What makes a minibinder better against an HTH lysR-type domain: a trial-by-trial walkthrough

The target is a bacterial HTH lysR-type domain-containing protein, and the sequence used may be just one domain of it.

Target sequence: MDRLETMRVFVAVAEEEGFAPAARRLAMSPPAVTRAIAALEERIGTRLLHRTTRIVLLTEAGSRFLTDCKRIRRPV

Starting binder: MSTDERIIRTLRRQLRILDGIRPVIIRRMRAAYAAGDDEATERYAMDLLDVLHQISKARRLLAEEERRAA

Computed backbone of the complex, before any changes:
Amino acid sequence: MDRLETMRVFVAVAEEEGFAPAARRLAMSPPAVTRAIAALEERIGTRLLHRTTRIVLLTEAGSRFLTDCKRIRRPV
Amino acid sequence: MSTDERIIRTLRRQLRILDGIRPVIIRRMRAAYAAGDDEATERYAMDLLDVLHQISKARRLLAEEERRAA
């Protein structure tokens, strides 16, 4: 089982720009993706995504985390 | 030095410390990721998020203090 949930779930939601397409990519239910993101935000005490629109938008912290996660996947 | 100047100096020092920690965590996270150590990668990802949250908070507070000092 892949234990890299934080990076994979957040990045999938951000790249797919939606919870449903991210859920399909991850083979997870949409409610499970929503719960994973909410749990992450609660643990760190800040929002990573704005959820008041039909389009998924990153907060400042979310945008920085996505940038750093992309650096992790790339060769130096 | 005024109280406002002391607060601004403290926040700038905090940001310098956090900016120094962030690349260390990224380097460790990258090494764990390359090694296939998913548990360590996840732990460093959480550390990185904590640091990013602290940076965001410190930047917001600094901007508020700089407006008051202007």

Every structure and every outcome below was computed, not measured, so a verdict that a change helps, hurts or does nothing for binding is a prediction.

Trial 1 paired I26V with A34V, both in helix 1 of the binder. When the pair was modeled, the complex with the target was stabilized, by a plain margin. I26 had been packing against the target's D68, and V26 still did. Position 34 had no steady contact with the target as alanine, and gained none as valine. Nearby, binder R30 swapped one hydrogen bond, from the backbone of the target's R71 to that of I72, and also packed against I72. These small shifts don't really explain the gain, and the two changes can't be separated. Both went into the running best.

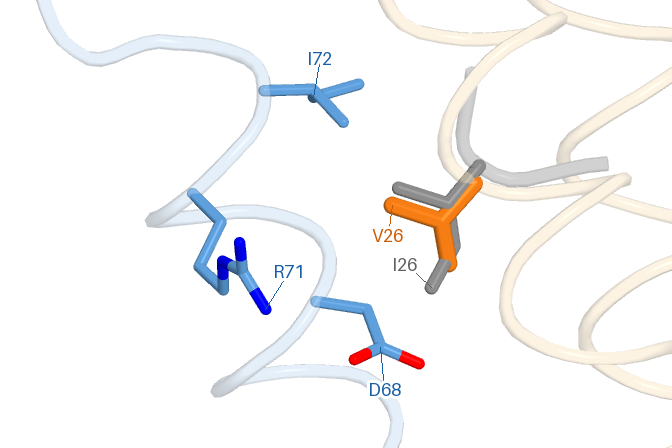
Close-up of I26V near the target's D68, R71 and I72, with the old side chain in gray, the new one in orange and the target's residues in blue. Here and below, any dashes link polar atoms that lie close in one sampled model; the text goes by what most predictions agree on, which may be fewer bonds.

Trial 2 changed R22E in helix 1 and L52Q in helix 2. Now, when it comes to this pair, binding to the target was predicted to get far worse, and the model could no longer place the binder with any confidence. In the running best, R22 formed a salt bridge with the target's D68, although it also sat near the like-charged R64. L52 packed against R64 and F65. A likely reason is charge: glutamate would face D68 with the same sign. Glutamine is also more polar than the leucine it replaced, and the trial can't say which change did more harm. Neither was kept.

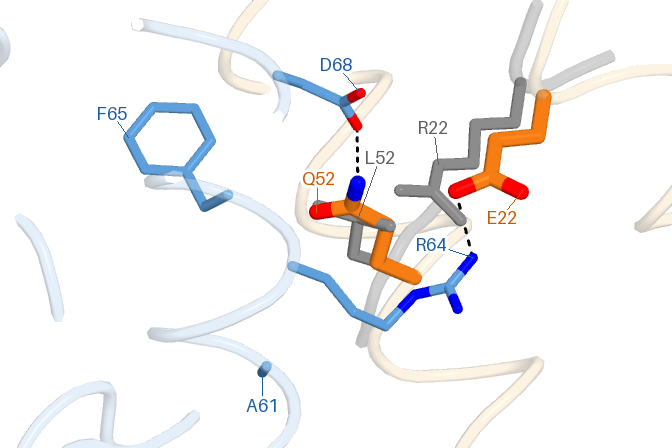
Close-up of R22E and L52Q near the target's A61, R64, F65 and D68.

Trial 3 combined M29Q in helix 1 with A45V in helix 2. Predicted binding affinity following the two changes turned out much lower, again with no trustworthy placement. M29 had packed against the target's I72, and A45 against its F65. Glutamine is a polar stand-in for a greasy side chain, which may suit I72 poorly, but valine at 45 could equally have been the trouble. The running best stayed as it was.

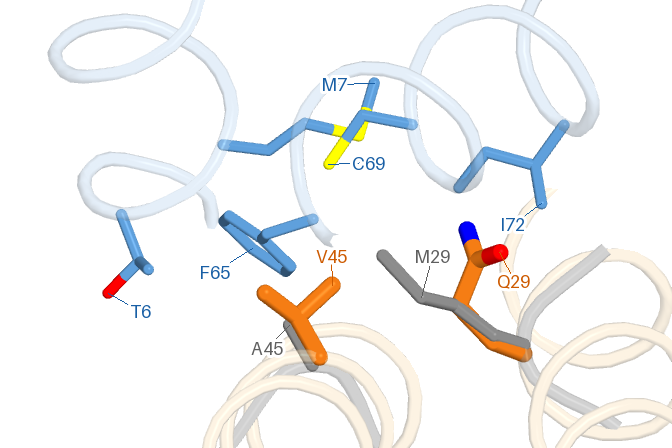
Close-up of M29Q and A45V near the target's T6, M7, F65, C69 and I72, with the variant laid onto the earlier design's pose.

Trial 4 tried Y33L in helix 1 and R59K near the end of helix 2. Our model estimated that the pair strongly diminished binding, and the docked arrangement was lost. Y33 had been touching four target residues: L4, M7, I72 and R73. R59 was paired with the binder's own E60 and sat close to the target's like-charged R64. Lysine keeps the positive charge, so the loss of the aromatic ring at 33 looks like the likelier cause, though the trial doesn't prove it. Both changes were dropped.

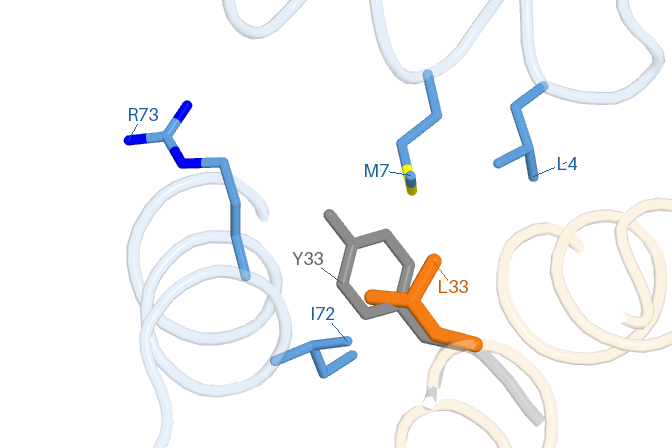
Close-up of Y33L near the target's L4, M7, I72 and R73.

Trial 5 made A45V alone, in helix 2. When it was modeled, the complex with the target was strongly destabilized, and no reliable pose came back. Alanine had packed against the target's F65. Valine is bulkier, so crowding is a reasonable guess, at least with the neighbors it had here. This shows that A45V was enough by itself to spoil this version of the binder, which leaves M29Q from trial 3 unjudged. The running best kept its alanine.

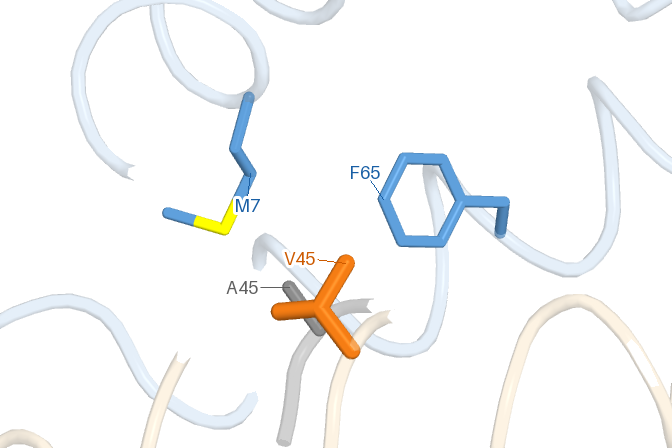
Close-up of A45V near the target's M7 and F65.

Trial 6 made P23A alone, near the start of the binding part of helix 1. Now, when it comes to P23A, predicted binding to the target stayed about where it was. Neither proline nor alanine had a steady contact with the target, which fits the flat result. With nothing gained, P23 remained in the running best.

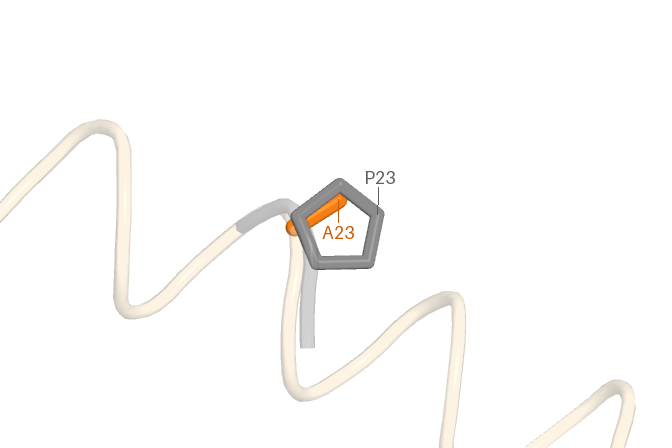
Close-up of P23A, with no target residue close enough to be drawn.

Trial 7 put three changes into helix 2: E39L, L48A and L52A. Predicted binding affinity following them turned out lower, though a pose survived. E39 had held a salt bridge with the target's R3, and L39 made no steady contact. L48 had packed against F65 and D68, but A48 was left with only a faint touch on D68. L52 lost F65 and kept R64. Elsewhere, binder Y33 let go of L4 and H53 lost its hydrogen bond to T46, while R22, V26 and M29 picked up contacts. The likely reason is that less greasy surface covered F65, but the three changes share the blame. None was carried forward.

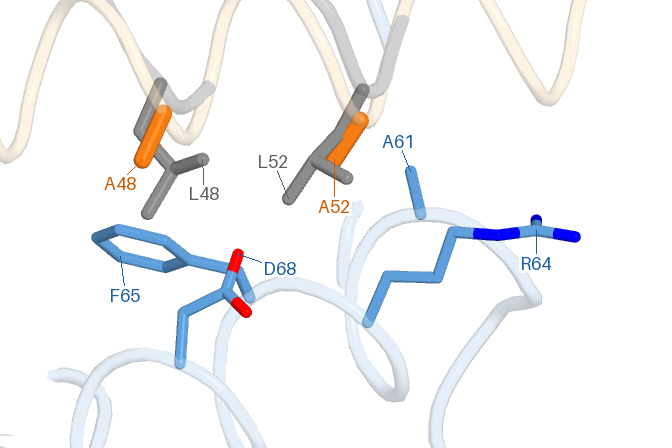
Close-up of L48A and L52A near the target's A61, R64, F65 and D68.

Trial 8 combined R30Y in helix 1 with M46D and R59K in helix 2. Our model estimated that the three together left binding about the same. R30 had hydrogen-bonded to the backbone of the target's I72 and R74. Y30 gave that up and packed against R71. D46 exchanged greasy contacts with L40 and R43 for salt bridges to R3 and R43, a sensible match of opposite charges. K59 behaved much as R59 had. The binder also shifted on the target, with A45 and L48 both losing F65, so gains and losses may have roughly cancelled. The running best was unchanged.

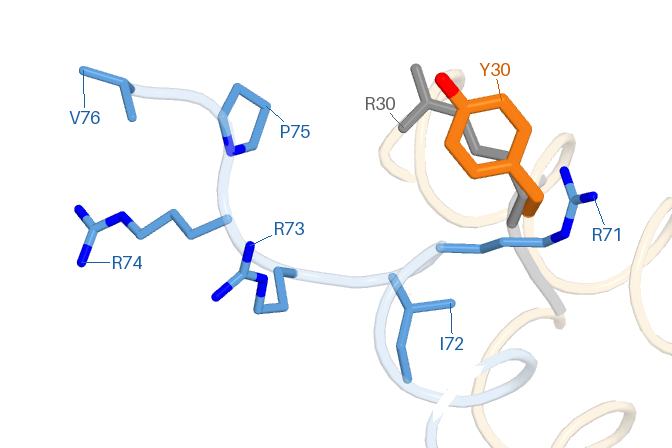
Close-up of R30Y near the target's R71, I72, R73, R74, P75 and V76.

Trial 9 brought together R30H in helix 1 with A45V and L48F in helix 2. When the three were modeled, the complex with the target was stabilized by a large margin. H30 still hydrogen-bonded to the target's backbone, now at R71 and I72, and packed against I72 and R74. F48 kept L48's contacts with F65 and D68 and added M7. V45 only grazed R3, L4 and M7. The binder shifted, and L49 gained R3 and R43, while some contacts with L4 and L40 disappeared. The larger aromatic ring at 48 may help fill the space, but no single change can take the credit. It is notable that A45V, so harmful alone in trial 5, was tolerated in this company. All three joined the running best.

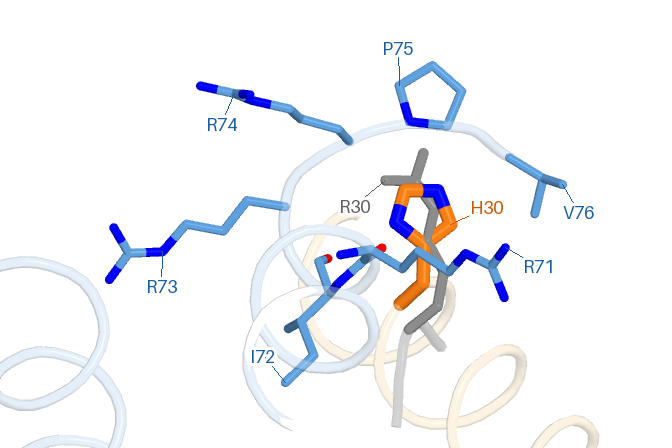
Close-up of R30H near the target's R71, I72, R73, R74, P75 and V76.

Trial 10 changed Y33V in helix 1 and L49V in helix 2. Now, when it comes to this pair, binding to the target was predicted to get far worse, with no dependable placement. Y33 had packed against the target's I72 and R73, and L49 against R3, R43 and I44. Valine is smaller than either original residue, so both spots probably lost coverage. The trial doesn't show which loss mattered more, and both originals stayed.

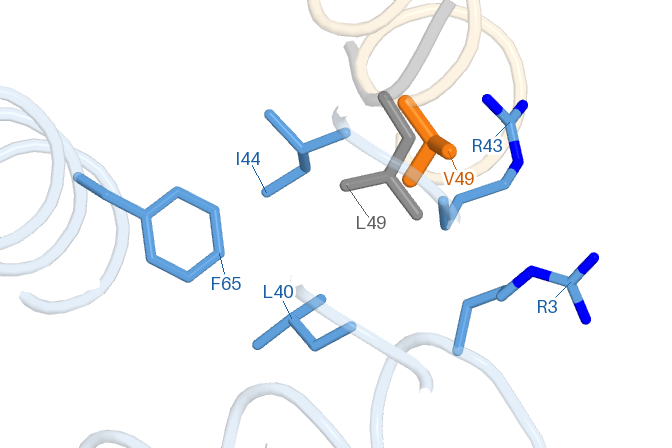
Close-up of L49V near the target's R3, L40, R43, I44 and F65, with the variant laid onto the earlier design's pose.

Trial 11 made M29A alone, in helix 1. Predicted binding affinity following M29A turned out higher, by a plain margin. Position 29 packed against the target's I72 both before and after. With the smaller side chain there, binder F48 gained I72 and L49 gained F65, while Y33 gave up I72. A fair inference is that trimming 29 made room for better-placed neighbors. Because this was a single change, the predicted gain belongs to it, and A29 entered the running best.

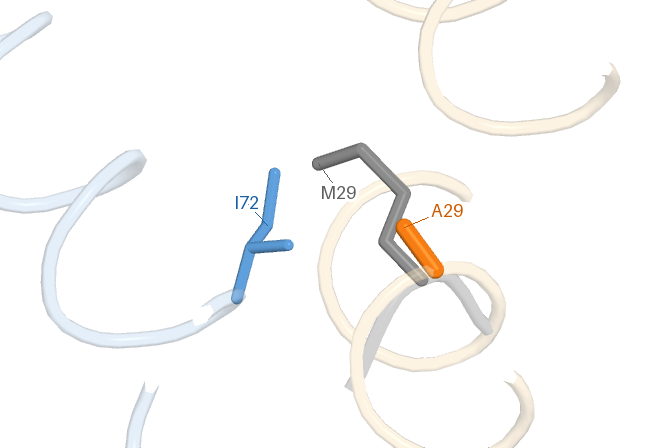
Close-up of M29A near the target's I72.

Trial 12 tried V26N in helix 1 with M46Y and H53Y in helix 2. Our model estimated that the trio strongly diminished binding, and the pose fell apart. V26 had packed against the target's D68 and R71, M46 against R3, and H53 had hydrogen-bonded to the backbone of R43. Asparagine is more polar than valine, and tyrosine is bulkier than either methionine or histidine, so any of the three could have upset the fit. The trial can't tell them apart, and none was kept.

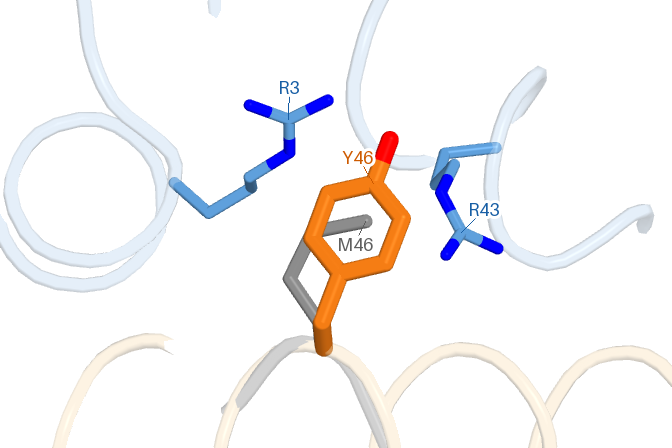
Close-up of M46Y near the target's R3 and R43, with the variant laid onto the earlier design's pose.

Trial 13 made F48L and R60A, both in helix 2. When the pair was modeled, the complex with the target was strongly destabilized, although the binder still docked. L48 kept F65 and D68 but lost I72. A60 could no longer make R60's hydrogen bond to the backbone of the target's G45, and binder S56 lost its own bond there too. L49 let go of R3 and L52 of I44, while Y33 and D38 gained contacts. Alanine has no polar group to replace arginine's, which probably cost something, but F48L may have contributed as well. The running best kept F48 and R60.

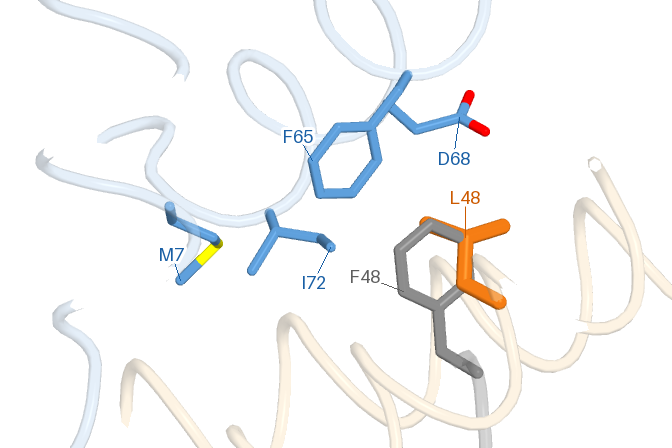
Close-up of F48L near the target's M7, F65, D68 and I72.

Trial 14 combined A29I and Y33H in helix 1 with R59F in helix 2. Now, when it comes to these three, predicted binding to the target got worse. I29 still packed against the target's I72. Y33 had covered L4 and R73, whereas H33 merely brushed I72. F59 made no steady contact, and R60 lost its hydrogen bond to G45's backbone. Histidine's smaller, more polar ring is a plausible weak point at 33, but the changes weren't tested separately. All three were discarded.

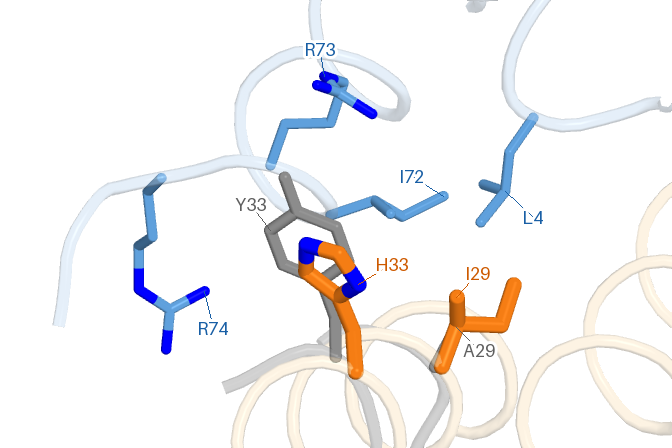
Close-up of A29I and Y33H near the target's L4, I72, R73 and R74.

Trial 15 changed H30M in helix 1, plus M46Y and H53D in helix 2. Predicted binding affinity following them turned out much lower, with no credible pose. H30 had hydrogen-bonded to the backbone of the target's R71, I72 and V76 while packing against I72 and R74. H53 had bonded to R43's backbone, and M46 had packed against R3. Methionine is a poor substitute for histidine's hydrogen bonding, which may be part of the reason. The other two changes remain suspects, and the running best stood.

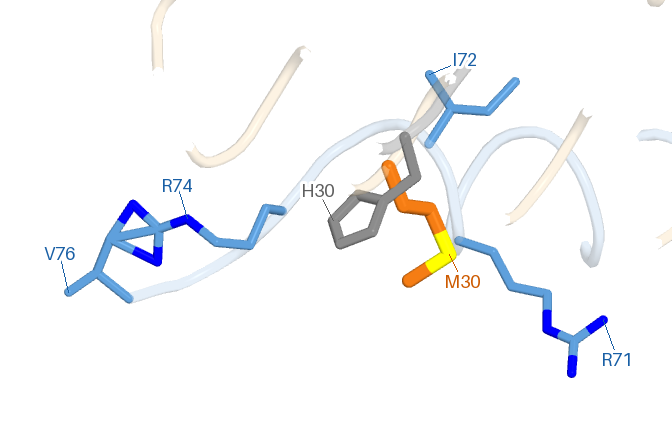
Close-up of H30M near the target's R71, I72, R74 and V76.

Trial 16 tried Y33W in helix 1 with L49D and L52M in helix 2. Our model estimated that the set strongly diminished binding. W33 kept R73 but lost L4. D49 formed salt bridges with the target's R3 and R43, yet gave up I44 and F65, and the binder's D50 lost its own salt bridge with R43. M52 held on to both I44 and F65. The new charge pairs apparently didn't make up for the lost greasy contacts, though three changes were in play. None was retained.

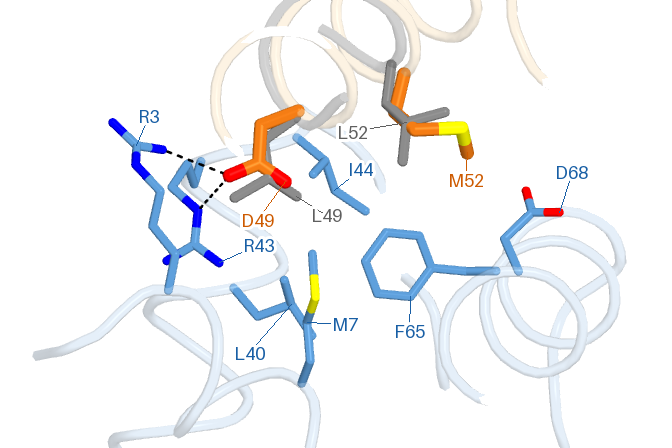
Close-up of L49D and L52M near the target's R3, M7, L40, R43, I44, F65 and D68.

Trial 17 put V45G, L49R and D50E into helix 2. When they were modeled, the complex with the target was strongly destabilized, with no reliable placement. L49 had packed against the target's R3, R43, I44 and F65, D50 had a salt bridge with R43, and V45 had only slight contacts. Arginine at 49 would bring a positive charge up to two target arginines, a likely problem. Glutamate keeps aspartate's charge but is longer, and glycine removes valine's side chain, so neither is cleared. The running best held.

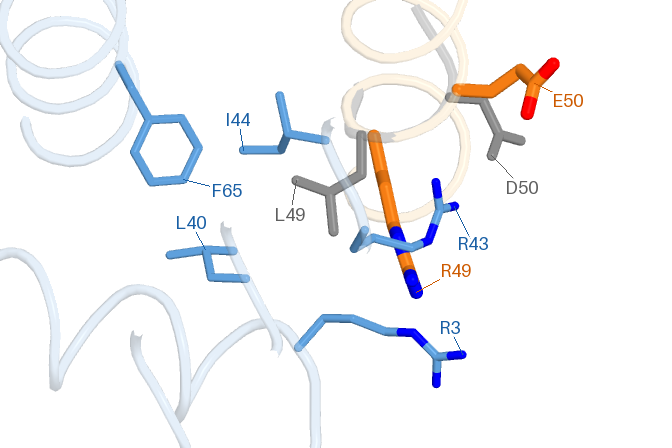
Close-up of L49R and D50E near the target's R3, L40, R43, I44 and F65, with the variant laid onto the earlier design's pose.

Trial 18 changed V26N in helix 1 and L52I in helix 2. Now, when it comes to this pair, binding to the target was predicted to get far worse. N26 gained a hydrogen bond to D68's backbone and still packed against D68, but it swapped R71 for I72. I52 kept I44 and lost F65. Farther off, V34 lost V76, and S56 and R60 both lost their hydrogen bonds to G45's backbone. One new polar contact evidently didn't offset all that, though the split between the two changes is unknown. V26 and L52 stayed.

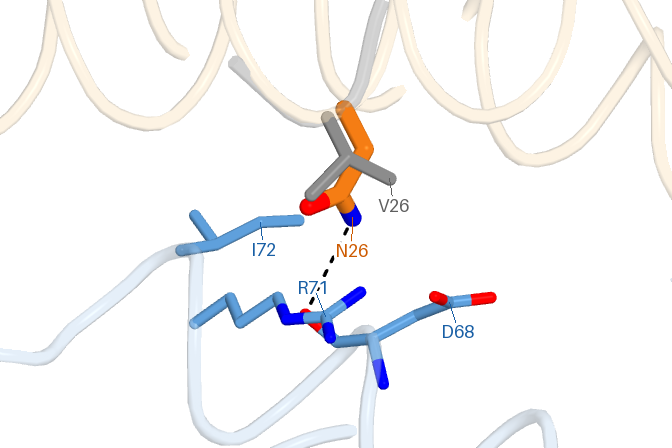
Close-up of V26N near the target's D68, R71 and I72.

Trial 19 combined H30Q in helix 1 with F48E in helix 2. Predicted binding affinity following the pair turned out much lower. Q30 kept a hydrogen bond to R71's backbone but lost those to I72 and V76, along with its packing on R74. E48 still touched F65 and D68 but lost I72, and it put a negative charge beside the negative D68. That repulsion is a likely reason, with H30Q possibly adding to it. The binder also shifted, and L49 lost R3. Neither change was adopted.

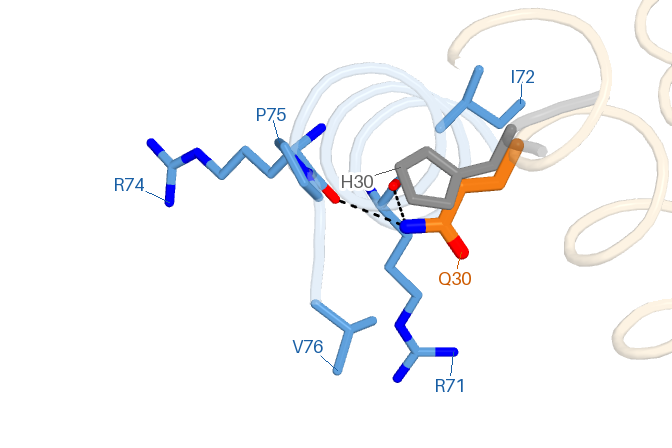
Close-up of H30Q near the target's R71, I72, R74, P75 and V76.

The best design overall was therefore the one from trial 11. It carries I26V, M29A, R30H, A34V, A45V and L48F, and is predicted to bind far better than the starting binder.

Final binder: MSTDERIIRTLRRQLRILDGIRPVIVRRAHAAYVAGDDEATERYVMDFLDVLHQISKARRLLAEEERRAA

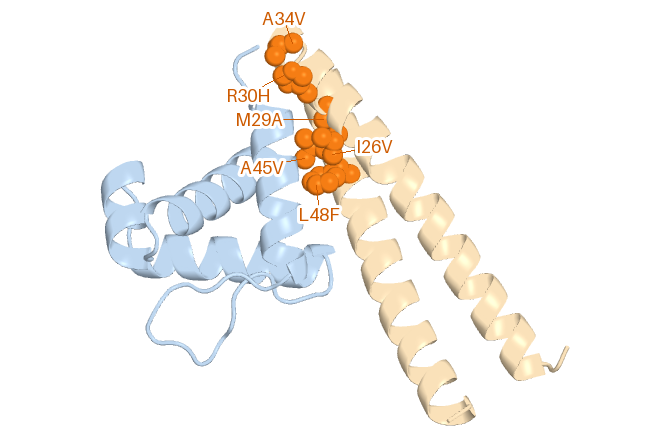
The whole final complex, with the target in pale blue, the binder in pale orange and the side chains that differ from the start as orange spheres.

So what does this target seem to want? The predictions favor a greasy core on helix 2: leucine at 49 against the target's R3, R43, I44 and F65, leucine at 52 against I44 and F65, and phenylalanine at 48 against F65, D68 and I72. Every replacement tried at 49 or 52 came in a losing set, but always with other changes.

On helix 1, they favor tyrosine at 33, where leucine, valine, histidine and tryptophan all appeared in losing combinations. They favor a small residue at 29, which has the cleanest support because M29A was tested alone. Valine at 26 did well, while asparagine there lost twice in company. Histidine at 30 suits the exposed backbone around R71, I72 and V76, though tyrosine was tolerated in one mixed set.

Around that core, keep the polar anchors: R22 for D68, D50 for R43, and H53, S56 and R60 for the backbone at R43 to G45. Avoid negative charge facing D68 and positive charge facing R3 and R43. Acid near those arginines is no guaranteed gain: M46D was part of a neutral set, L49D of a losing one. Finally, treat position 45 with care, since valine there was ruinous alone yet acceptable alongside R30H and L48F. A change is best judged in the background where it will be used.